# Design review: a nanobody against a LysR-type helix-turn-helix domain

The target is an HTH lysR-type domain-containing protein from Pseudomonadota. Proteins of this family are bacterial transcription regulators that use the helix-turn-helix domain to bind DNA. The binder is a nanobody.

Target sequence: MRDLNDLYYFVQVVDYGGFAPAGRALGMPKSKLSRRIALLEESLGVRLLQRSSRRFAVTDIGQEYYQRCQAMLVC

Starting binder: QVQLVESGGGLVQAGDSLRLSCAASGLSSPIFLAGWFRQAPGREREFVASIFYDGFAYYGTDSVKGRFAISRDNAKNTMYLQMNSLKPEDTAVYYCAALQPFKGLGYYVYWGQGTQVTVSS

A model of the two together, with the target as the first chain:
Amino acid sequence: MRDLNDLYYFVQVVDYGGFAPAGRALGMPKSKLSRRIALLEESLGVRLLQRSSRRFAVTDIGQEYYQRCQAMLVC
Amino acid sequence: QVQLVESGGGLVQAGDSLRLSCAASGLSSPIFLAGWFRQAPGREREFVASIFYDGFAYYGTDSVKGRFAISRDNAKNTMYLQMNSLKPEDTAVYYCAALQPFKGLGYYVYWGQGTQVTVSS
């Protein structure tokens, strides 16, 4: 089963610096956005965003995914 | 039709090496992100390693680092997992997976059927 936009959602969350601002820009609830990114992380077997930070943070591997996904998705 | 086919599994003794292969068919371009997962009986599926189209690799646990190496041959659209110094705890079904961009801004995830690796003491 395909999930058509989770890579895009991840890139947007990083670009906007958090779930709340990305949710506002995308017109979707931040809780739905967070859940979809969590499912992406589960399917990839990696943590892209830090779970223990009170501030928005991207893991080291998340930066590597972000850079490659952003380059692919920019048109 | 996209298919991933694993090969190279088998029964070996502790300390041995195996090389797993995952051949992708039905794709006209190299896999964007490929990876190996494993599942032992009664346990949840575990991430082993992944590799991007450009060769950047990531390994899931400290127990496999330094012993396993993931690689790929984009011309054959095939990825490999070299497993050295095998231990009984490496016994599992090993699955390959491929994540491929889809039109728009999404992706597809494809899974192989799995290959059994059994390491006896």
């Amino acid at each position: 089963m395909r999930d058509l936009n989770d890579l895009y959602y991840f890139v947007q969350v990083v670009d906007y610096g958090g779930f709340a601002p990305a949710g506002r820009a995308l017109g979707m609830p931040k809780s739905k956005l967070s859940r979809r990114i969590a499912l992406l992380e589960e399917s990839l077997g990696v943590r892209l965003l830090q779970r223990s930070s009170r501030r928005f943070a991207v893991t080291d591997i998340g930066q590597e995914y972000y850079q490659r996904c952003q380059a692919m998705l920019v048109c | 039709q996209v298919q991933l086919v694993e090969s190279g599994g088998g029964l070996v003794q502790a300390g041995d090496s195996l090389r797993l292969s995952c051949a992708a068919s039905g794709l006209s371009s190299p896999i964007f992100l490929a990876g190996w997962f494993r599942q032992a009986p009664g346990r949840e599926r575990e991430f082993v390693a992944s590799i991007f189209y450009d060769g950047f690799a990531y390994y899931g646990t400290d127990s496999v680092k330094g012993r396993f190496a993931i690689s790929r041959d984009n011309a054959k659209n095939t990825m490999y997992l070299q497993m050295n110094s095998l231990k009984p705890e490496d016994t599992a079904v090993y699955y390959c997976a491929a994540l491929q961009p889809f039109k728009g801004l999404g992706y597809y995830v494809y899974w192989g059927q799995g290959t059994q690796v059994t390491v006896s003491s």

Numbering runs sequentially along each chain as shown. Each structure and each outcome below is computed with a structure prediction model; none is measured.

## The site

The starting nanobody sits on a mostly helical face of the target. Target R68 is the busiest residue: binder F32, F52, Y53, D54 and F56 all touch it, and D54 adds a salt bridge. Around it lie greasy target residues. Binder L105 reaches target Y8 and L73, P101 reaches M72, and L99 reaches L44. Binder F47 and Y58 cover the target's G45, V46 and I61.

## D54->E with F56->Y

Both positions are in CDR2. In the baseline, here the starting design, D54 forms the salt bridge with target R68, and F56 lies against target I61, E64 and R68. The first substitution lengthens an acid; the second adds a hydroxyl to an aromatic ring.

With D54->E and F56->Y in place, predicted binding falls, and the baseline stands. The model gives no reliable placement for the mutant, so its contacts cannot be read. Perhaps the longer acid fits less well beside R68, but the pair is not separated.

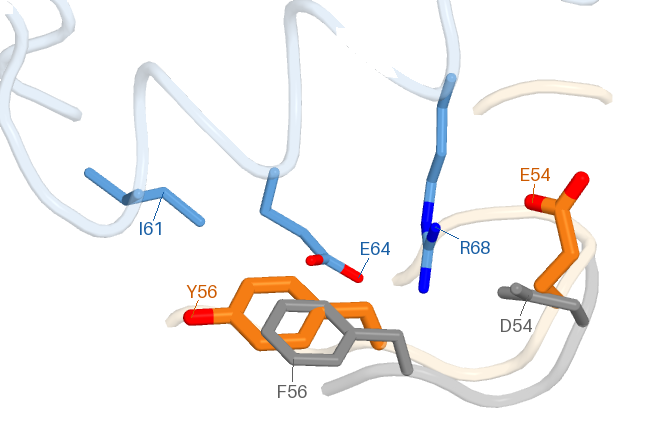
Close-up of D54->E and F56->Y near target I61, E64 and R68, with the old side chains gray, the new ones orange and the target's residues blue. In every panel, a dashed line is a polar contact in that particular model; the text follows the consensus of the predictions, so the two can differ.

## F56->L with Y108->N

F56 is again the contact with target I61, E64 and R68. Y108, in CDR3, has no lasting contact with the target.

F56->L and Y108->N in the binder, when compared with the baseline, produce looser predicted binding, so neither is kept. The pose is again too uncertain to read. Leucine lacks the flat aromatic face that phenylalanine offers an arginine, which may contribute.

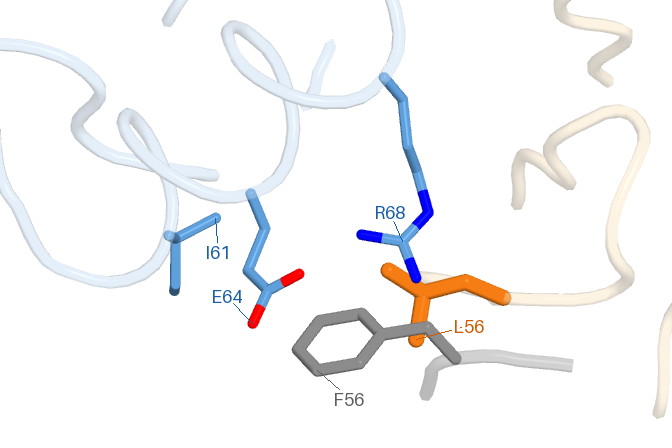
Close-up of F56->L near target I61, E64 and R68.

## Y53->K with G106->L

Y53, in CDR2, rests on target R68. G106, in CDR3, only brushes target D3, L4 and N5.

The binder with Y53->K and G106->L should bind the target less avidly than the baseline, which is retained. No dependable pose emerges. A likely factor is charge: lysine brings a second positive group towards R68.

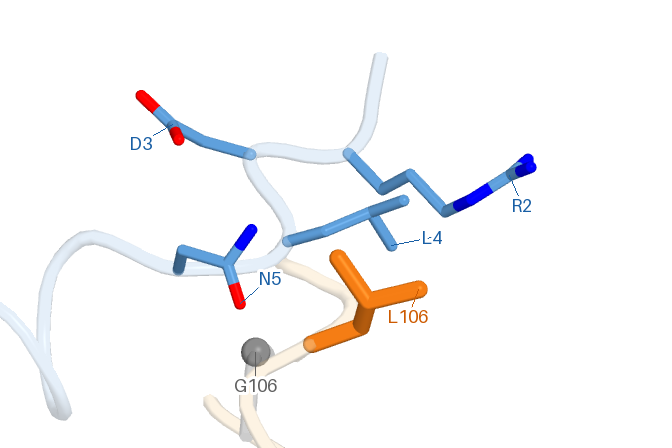
Close-up of G106->L, with the mutant laid onto the earlier design's pose, near target R2, D3, L4 and N5.

## P101->I with Y108->R

Both residues are in CDR3. P101 touches target M72, while Y108 still has no lasting partner.

With P101->I and Y108->R in place, predicted binding rises, and this mutant becomes the baseline. I101 now touches target L7 as well as M72, a plausible gain for a larger greasy side chain. R108 sits near target R2, a like charge that offers no obvious benefit. Elsewhere, binder F52 gains E64 and L105 gains L7 and V11, while F56 loses I61. The two substitutions arrive together, so neither earns the credit alone.

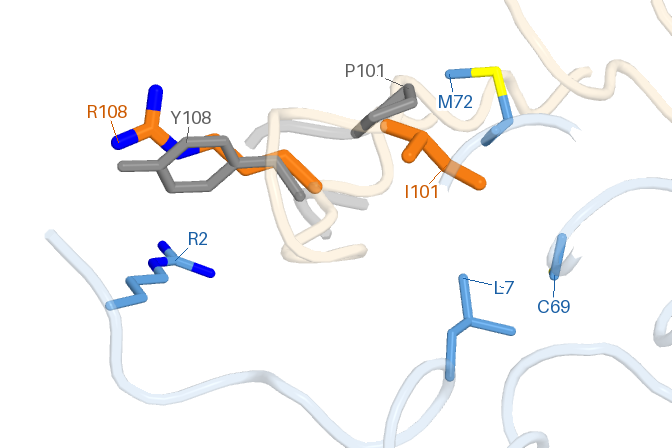
Close-up of P101->I and Y108->R near target R2, L7, C69 and M72.

## L33->F with L105->V

L33, in CDR1, touches target Y65. L105, in CDR3, is buried among target L7, Y8, V11, C69 and L73.

L33->F and L105->V in the binder, when compared with the baseline, produce looser predicted binding, and the baseline carries on unchanged. F33 keeps Y65 and adds I61, but the binder shifts and V105 is left with only faint contact to M1, R2 and L4. Valine is smaller than leucine and may fill the greasy pocket too poorly to hold the pose.

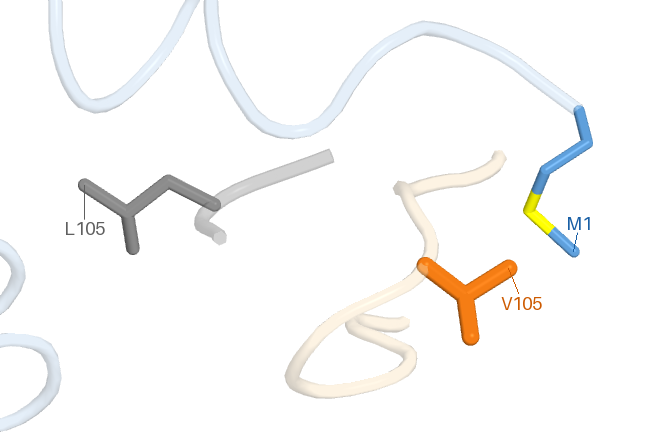
Close-up of L105->V, with the old binder laid onto the new pose, near target M1.

## F52->W with D54->Y

F52 covers target E64, Y65 and R68, and D54 holds its salt bridge with R68. Both are in CDR2.

The binder with F52->W and D54->Y should bind the target far less avidly than the baseline, which stays in place. The modelled pose is not trustworthy. Tyrosine carries no negative charge, so the salt bridge cannot form, a probable part of the loss.

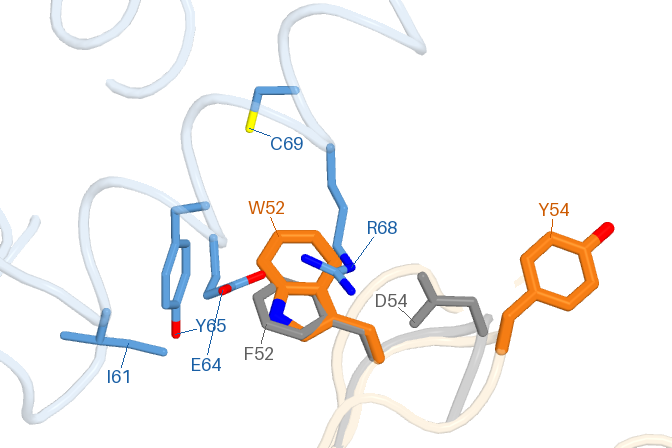
Close-up of F52->W and D54->Y, with the mutant laid onto the earlier design's pose, near target I61, E64, Y65, R68 and C69.

## Y58->I with Q100->E

Y58, in CDR2, touches target V46 and I61. Q100, in CDR3, has no lasting contact.

With Y58->I and Q100->E in place, predicted binding rises, and the mutant is carried forward as the new baseline. I58 keeps I61 and trades V46 for Y65; E100 still touches nothing steadily, and I101 loses L7. A compact greasy side chain may suit I61 and Y65 better than tyrosine, though the contacts alone do not prove it.

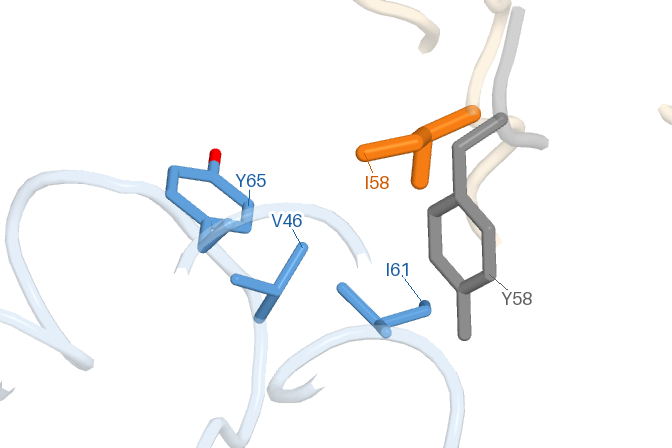
Close-up of Y58->I near target V46, I61 and Y65.

## F32->I with Y107->V

F32, in CDR1, covers target R68, C69 and M72. Y107, in CDR3, touches target L4 and L7, and its backbone hydrogen-bonds to the backbone of L4.

F32->I and Y107->V in the binder, when compared with the baseline, produce far looser predicted binding, and both are dropped. The interface cannot be read with confidence. Each substitution swaps an aromatic ring for a smaller aliphatic group, so lost contact area is a reasonable suspicion.

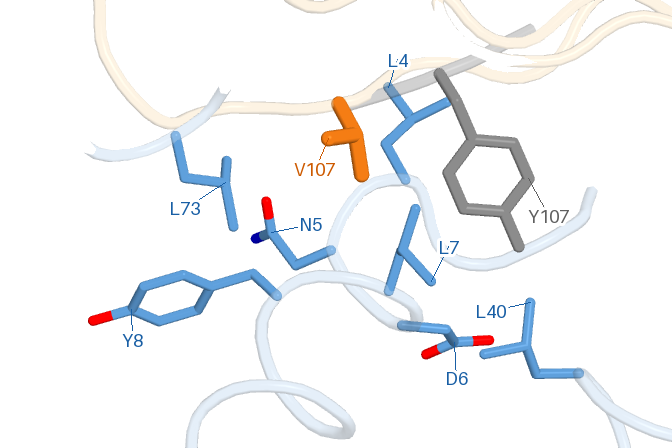
Close-up of Y107->V near target L4, N5, D6, L7, Y8, L40 and L73.

## F52->L with I101->M

F52 covers target E64, Y65 and R68; I101 touches target M72.

The binder with F52->L and I101->M should bind the target far less avidly than the baseline, which remains. Again the model commits to no clear pose. Losing the ring at position 52, which lies against both Y65 and R68, may matter here, but the effect of methionine at 101 is not isolated.

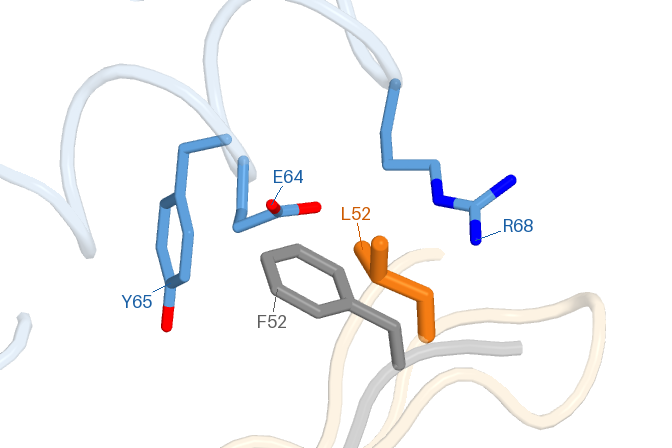
Close-up of F52->L near target E64, Y65 and R68.

## Y53->W, D54->Q and Y107->F

Y53 rests on target R68, D54 forms the salt bridge with it, and Y107 touches L4 and L7 while its backbone bonds to L4.

With Y53->W, D54->Q and Y107->F in place, predicted binding falls sharply, and the baseline is unchanged. The contacts are too uncertain to interpret. Glutamine is polar but neutral, so it cannot replace the aspartate's salt bridge, which probably contributes.

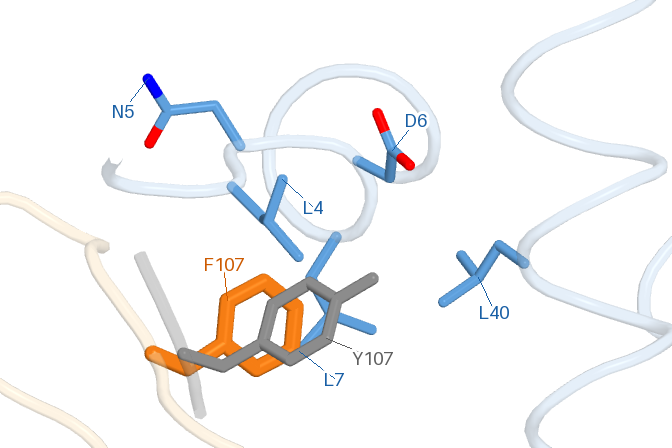
Close-up of Y107->F, with the mutant laid onto the earlier design's pose, near target L4, N5, D6, L7 and L40.

## I58->Y, L105->R and Y107->F

I58 touches target I61 and Y65. L105 is buried among L7, Y8, V11, C69 and L73, and Y107 contacts L4 and L7.

I58->Y, L105->R and Y107->F in the binder, when compared with the baseline, produce far looser predicted binding; none is adopted. Y58 returns to V46 and I61, and F107 touches L7, Y8 and L73. R105 has no steady contact at all. A charged side chain is poorly suited to that greasy pocket, which is the likeliest single reason.

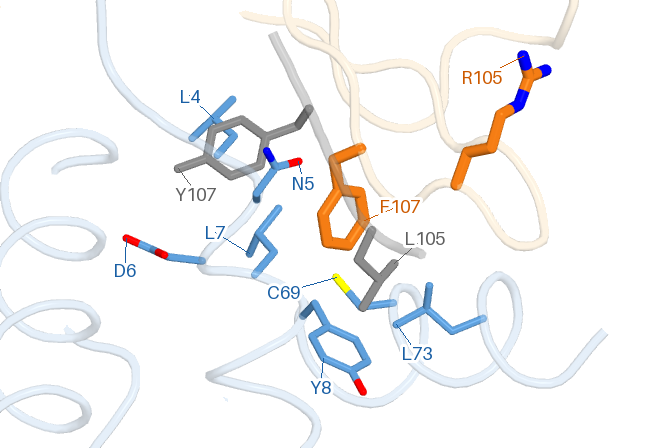
Close-up of L105->R and Y107->F near target L4, N5, D6, L7, Y8, C69 and L73.

## I58->Y, Y107->A and R108->S

I58 and Y107 have the contacts just described, and R108 now lies against target M1.

The binder with I58->Y, Y107->A and R108->S should bind the target far less avidly than the baseline, which holds its place. Y58 goes back to V46 and I61, A107 makes only slight contact with R2, D3, L4 and L7, and S108 touches nothing steadily. I101 regains L7, evidently not enough to compensate. The small side chains at 107 and 108 probably leave much of the surface uncovered.

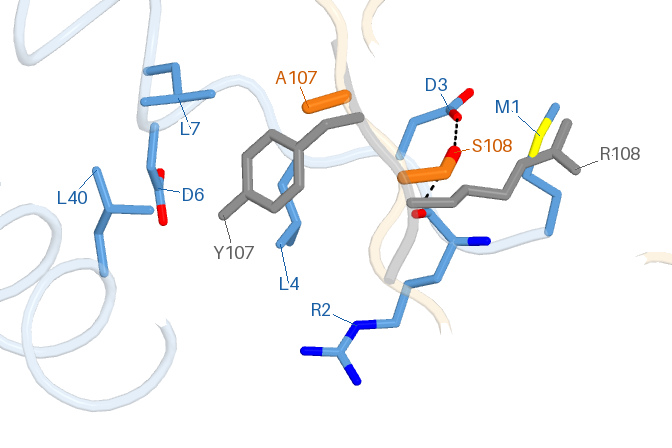
Close-up of Y107->A and R108->S near target M1, R2, D3, L4, D6, L7 and L40.

## S29->G, A57->P and V109->Q

These sit in CDR1, CDR2 and CDR3 respectively. None of the old residues has a lasting contact with the target.

With S29->G, A57->P and V109->Q in place, predicted binding rises, and this mutant becomes the baseline. Q109 hydrogen-bonds to target S43, something valine's side chain cannot do. G29 and P57 still touch nothing steadily. Binder F32 gains L7, and framework F37 gains L44 and G45. The new hydrogen bond is a plausible contributor, but the three substitutions are not tested apart.

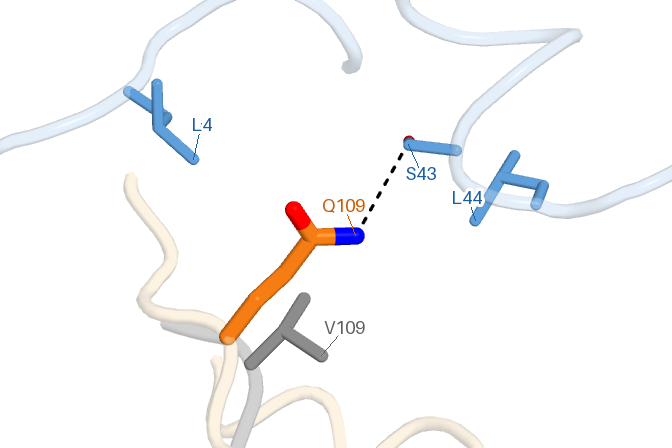
Close-up of V109->Q near target L4, S43 and L44.

## F32->G with F56->L

F32 now covers target L7, R68, C69 and M72, and F56 touches E64 and R68.

F32->G and F56->L in the binder, when compared with the baseline, produce far looser predicted binding, so the baseline is kept. The binder takes a different pose. G32 has only a faint contact with M72, while L56 touches Y65 and R68. Glycine has no side chain to cover the greasy patch that phenylalanine fills, a likely cause.

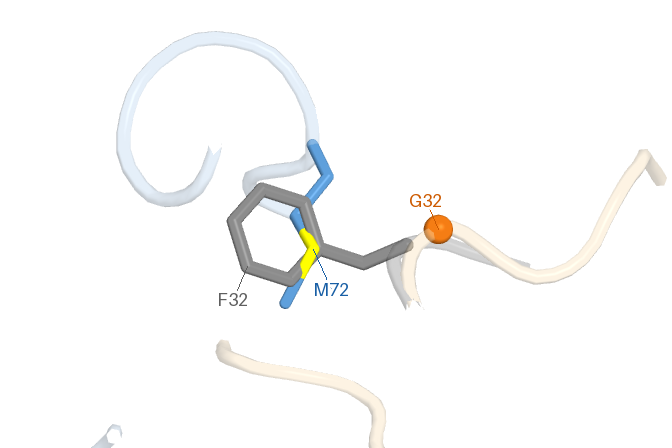
Close-up of F32->G, with the old binder laid onto the new pose, near target M72.

## I58->G with F102->W

I58 touches target I61 and Y65. F102, in CDR3, merely grazes R2.

The binder with I58->G and F102->W should bind the target far less avidly than the baseline, which is not replaced. G58 has no steady contact, and W102 only grazes M72. Y107 gains L40, but F32 loses L7. Removing the side chain at 58 presumably gives up its greasy contact with I61 and Y65.

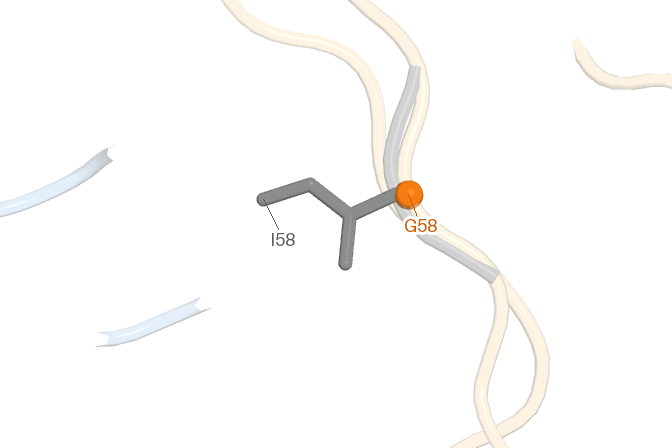
Close-up of I58->G, with the old binder laid onto the new pose; no target residue is close enough to be drawn.

## F32->W, F56->H and Y107->I

F32 covers target L7, R68, C69 and M72; F56 touches E64 and R68; Y107 contacts L4, D6 and L7, with its backbone bonded to L4.

With F32->W, F56->H and Y107->I in place, predicted binding falls sharply, and the mutant is set aside. Yet W32 keeps every old contact and adds Y65, and H56 keeps both of its own. I107 loses D6 and the backbone hydrogen bond, L99 loses L7, and Q109 loses its bond to S43. These losses point the right way, but the contacts do not fully explain so large a drop.

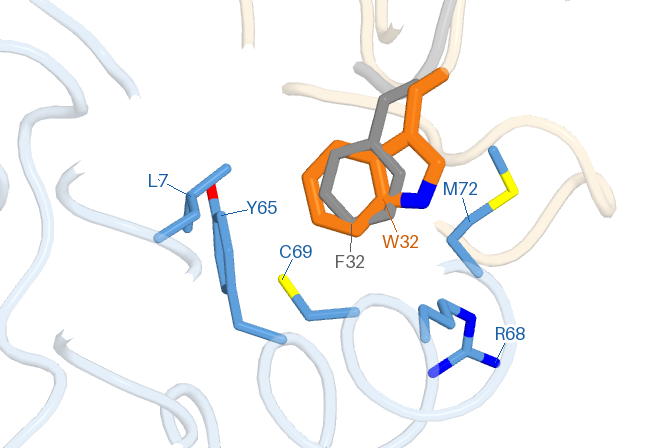
Close-up of F32->W near target L7, Y65, R68, C69 and M72.

## L105->I with G106->Y

L105 is buried among target L7, Y8, V11, C69 and L73, while G106 only skims L4 and N5.

L105->I and G106->Y in the binder, when compared with the baseline, produce looser predicted binding, and the baseline stays. Y106 gains firm contact with L4 and N5, but I105 keeps only weak contact with N5, Y8 and L73. The backbone bond from Y107 to L4 and the Q109 bond to S43 also disappear. Isoleucine is as greasy as leucine, so its different shape may be what suits the pocket less.

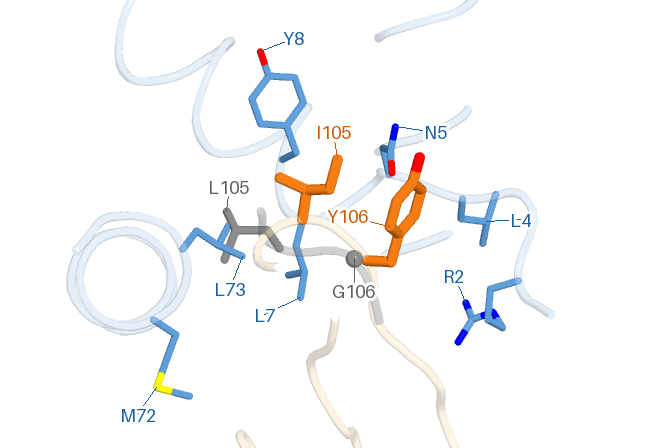
Close-up of L105->I and G106->Y near target R2, L4, N5, L7, Y8, M72 and L73.

## The final design

The best design overall is the mutant that introduces S29->G, A57->P and V109->Q, on top of P101->I, Y108->R, Y58->I and Q100->E. Its predicted binding is far better than the starting design's, and its modelled interface is confident. In it, R108 forms a salt bridge with target D3 and hydrogen-bonds to the backbone of M1.

Final binder: QVQLVESGGGLVQAGDSLRLSCAASGLSGPIFLAGWFRQAPGREREFVASIFYDGFPIYGTDSVKGRFAISRDNAKNTMYLQMNSLKPEDTAVYYCAALEIFKGLGYRQYWGQGTQVTVSS

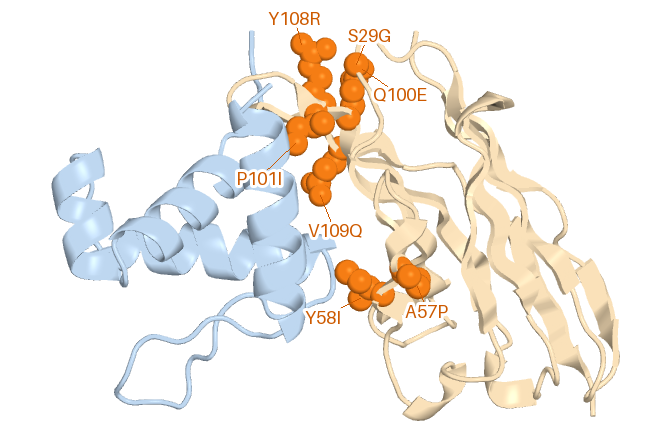
The whole final complex, with the target pale blue, the binder pale orange and the side chains that differ from the start shown as orange spheres.

## What this target wants from a binder

The predictions favor an aromatic and acidic cluster around target R68. F32, F52, Y53 and F56 supply the rings and D54 the negative charge. No replacement tried at these positions helps, including glutamate at 54 and tryptophan at 32, 52 or 53, though every one is tested alongside other substitutions.

They also favor leucine at 105, in the pocket formed by L7, Y8, V11, C69 and L73. Valine, isoleucine and arginine there all accompany weaker predicted binding and lost contact. Tyrosine at 107 is worth keeping too: valine, phenylalanine, alanine and isoleucine all appear in worse mutants.

At 58, a mid-sized greasy side chain looks best against I61 and Y65; mutants with tyrosine or glycine restored or introduced there do worse. Isoleucine at 101 suits M72. At the edge, polar groups seem useful: arginine at 108 near D3 and M1, and glutamine at 109 beside S43.

The things to avoid are a positive charge near R68, a charged group in the 105 pocket, and glycine where a side chain covers greasy surface. Since substitutions always arrive in groups, testing them singly is the natural next step.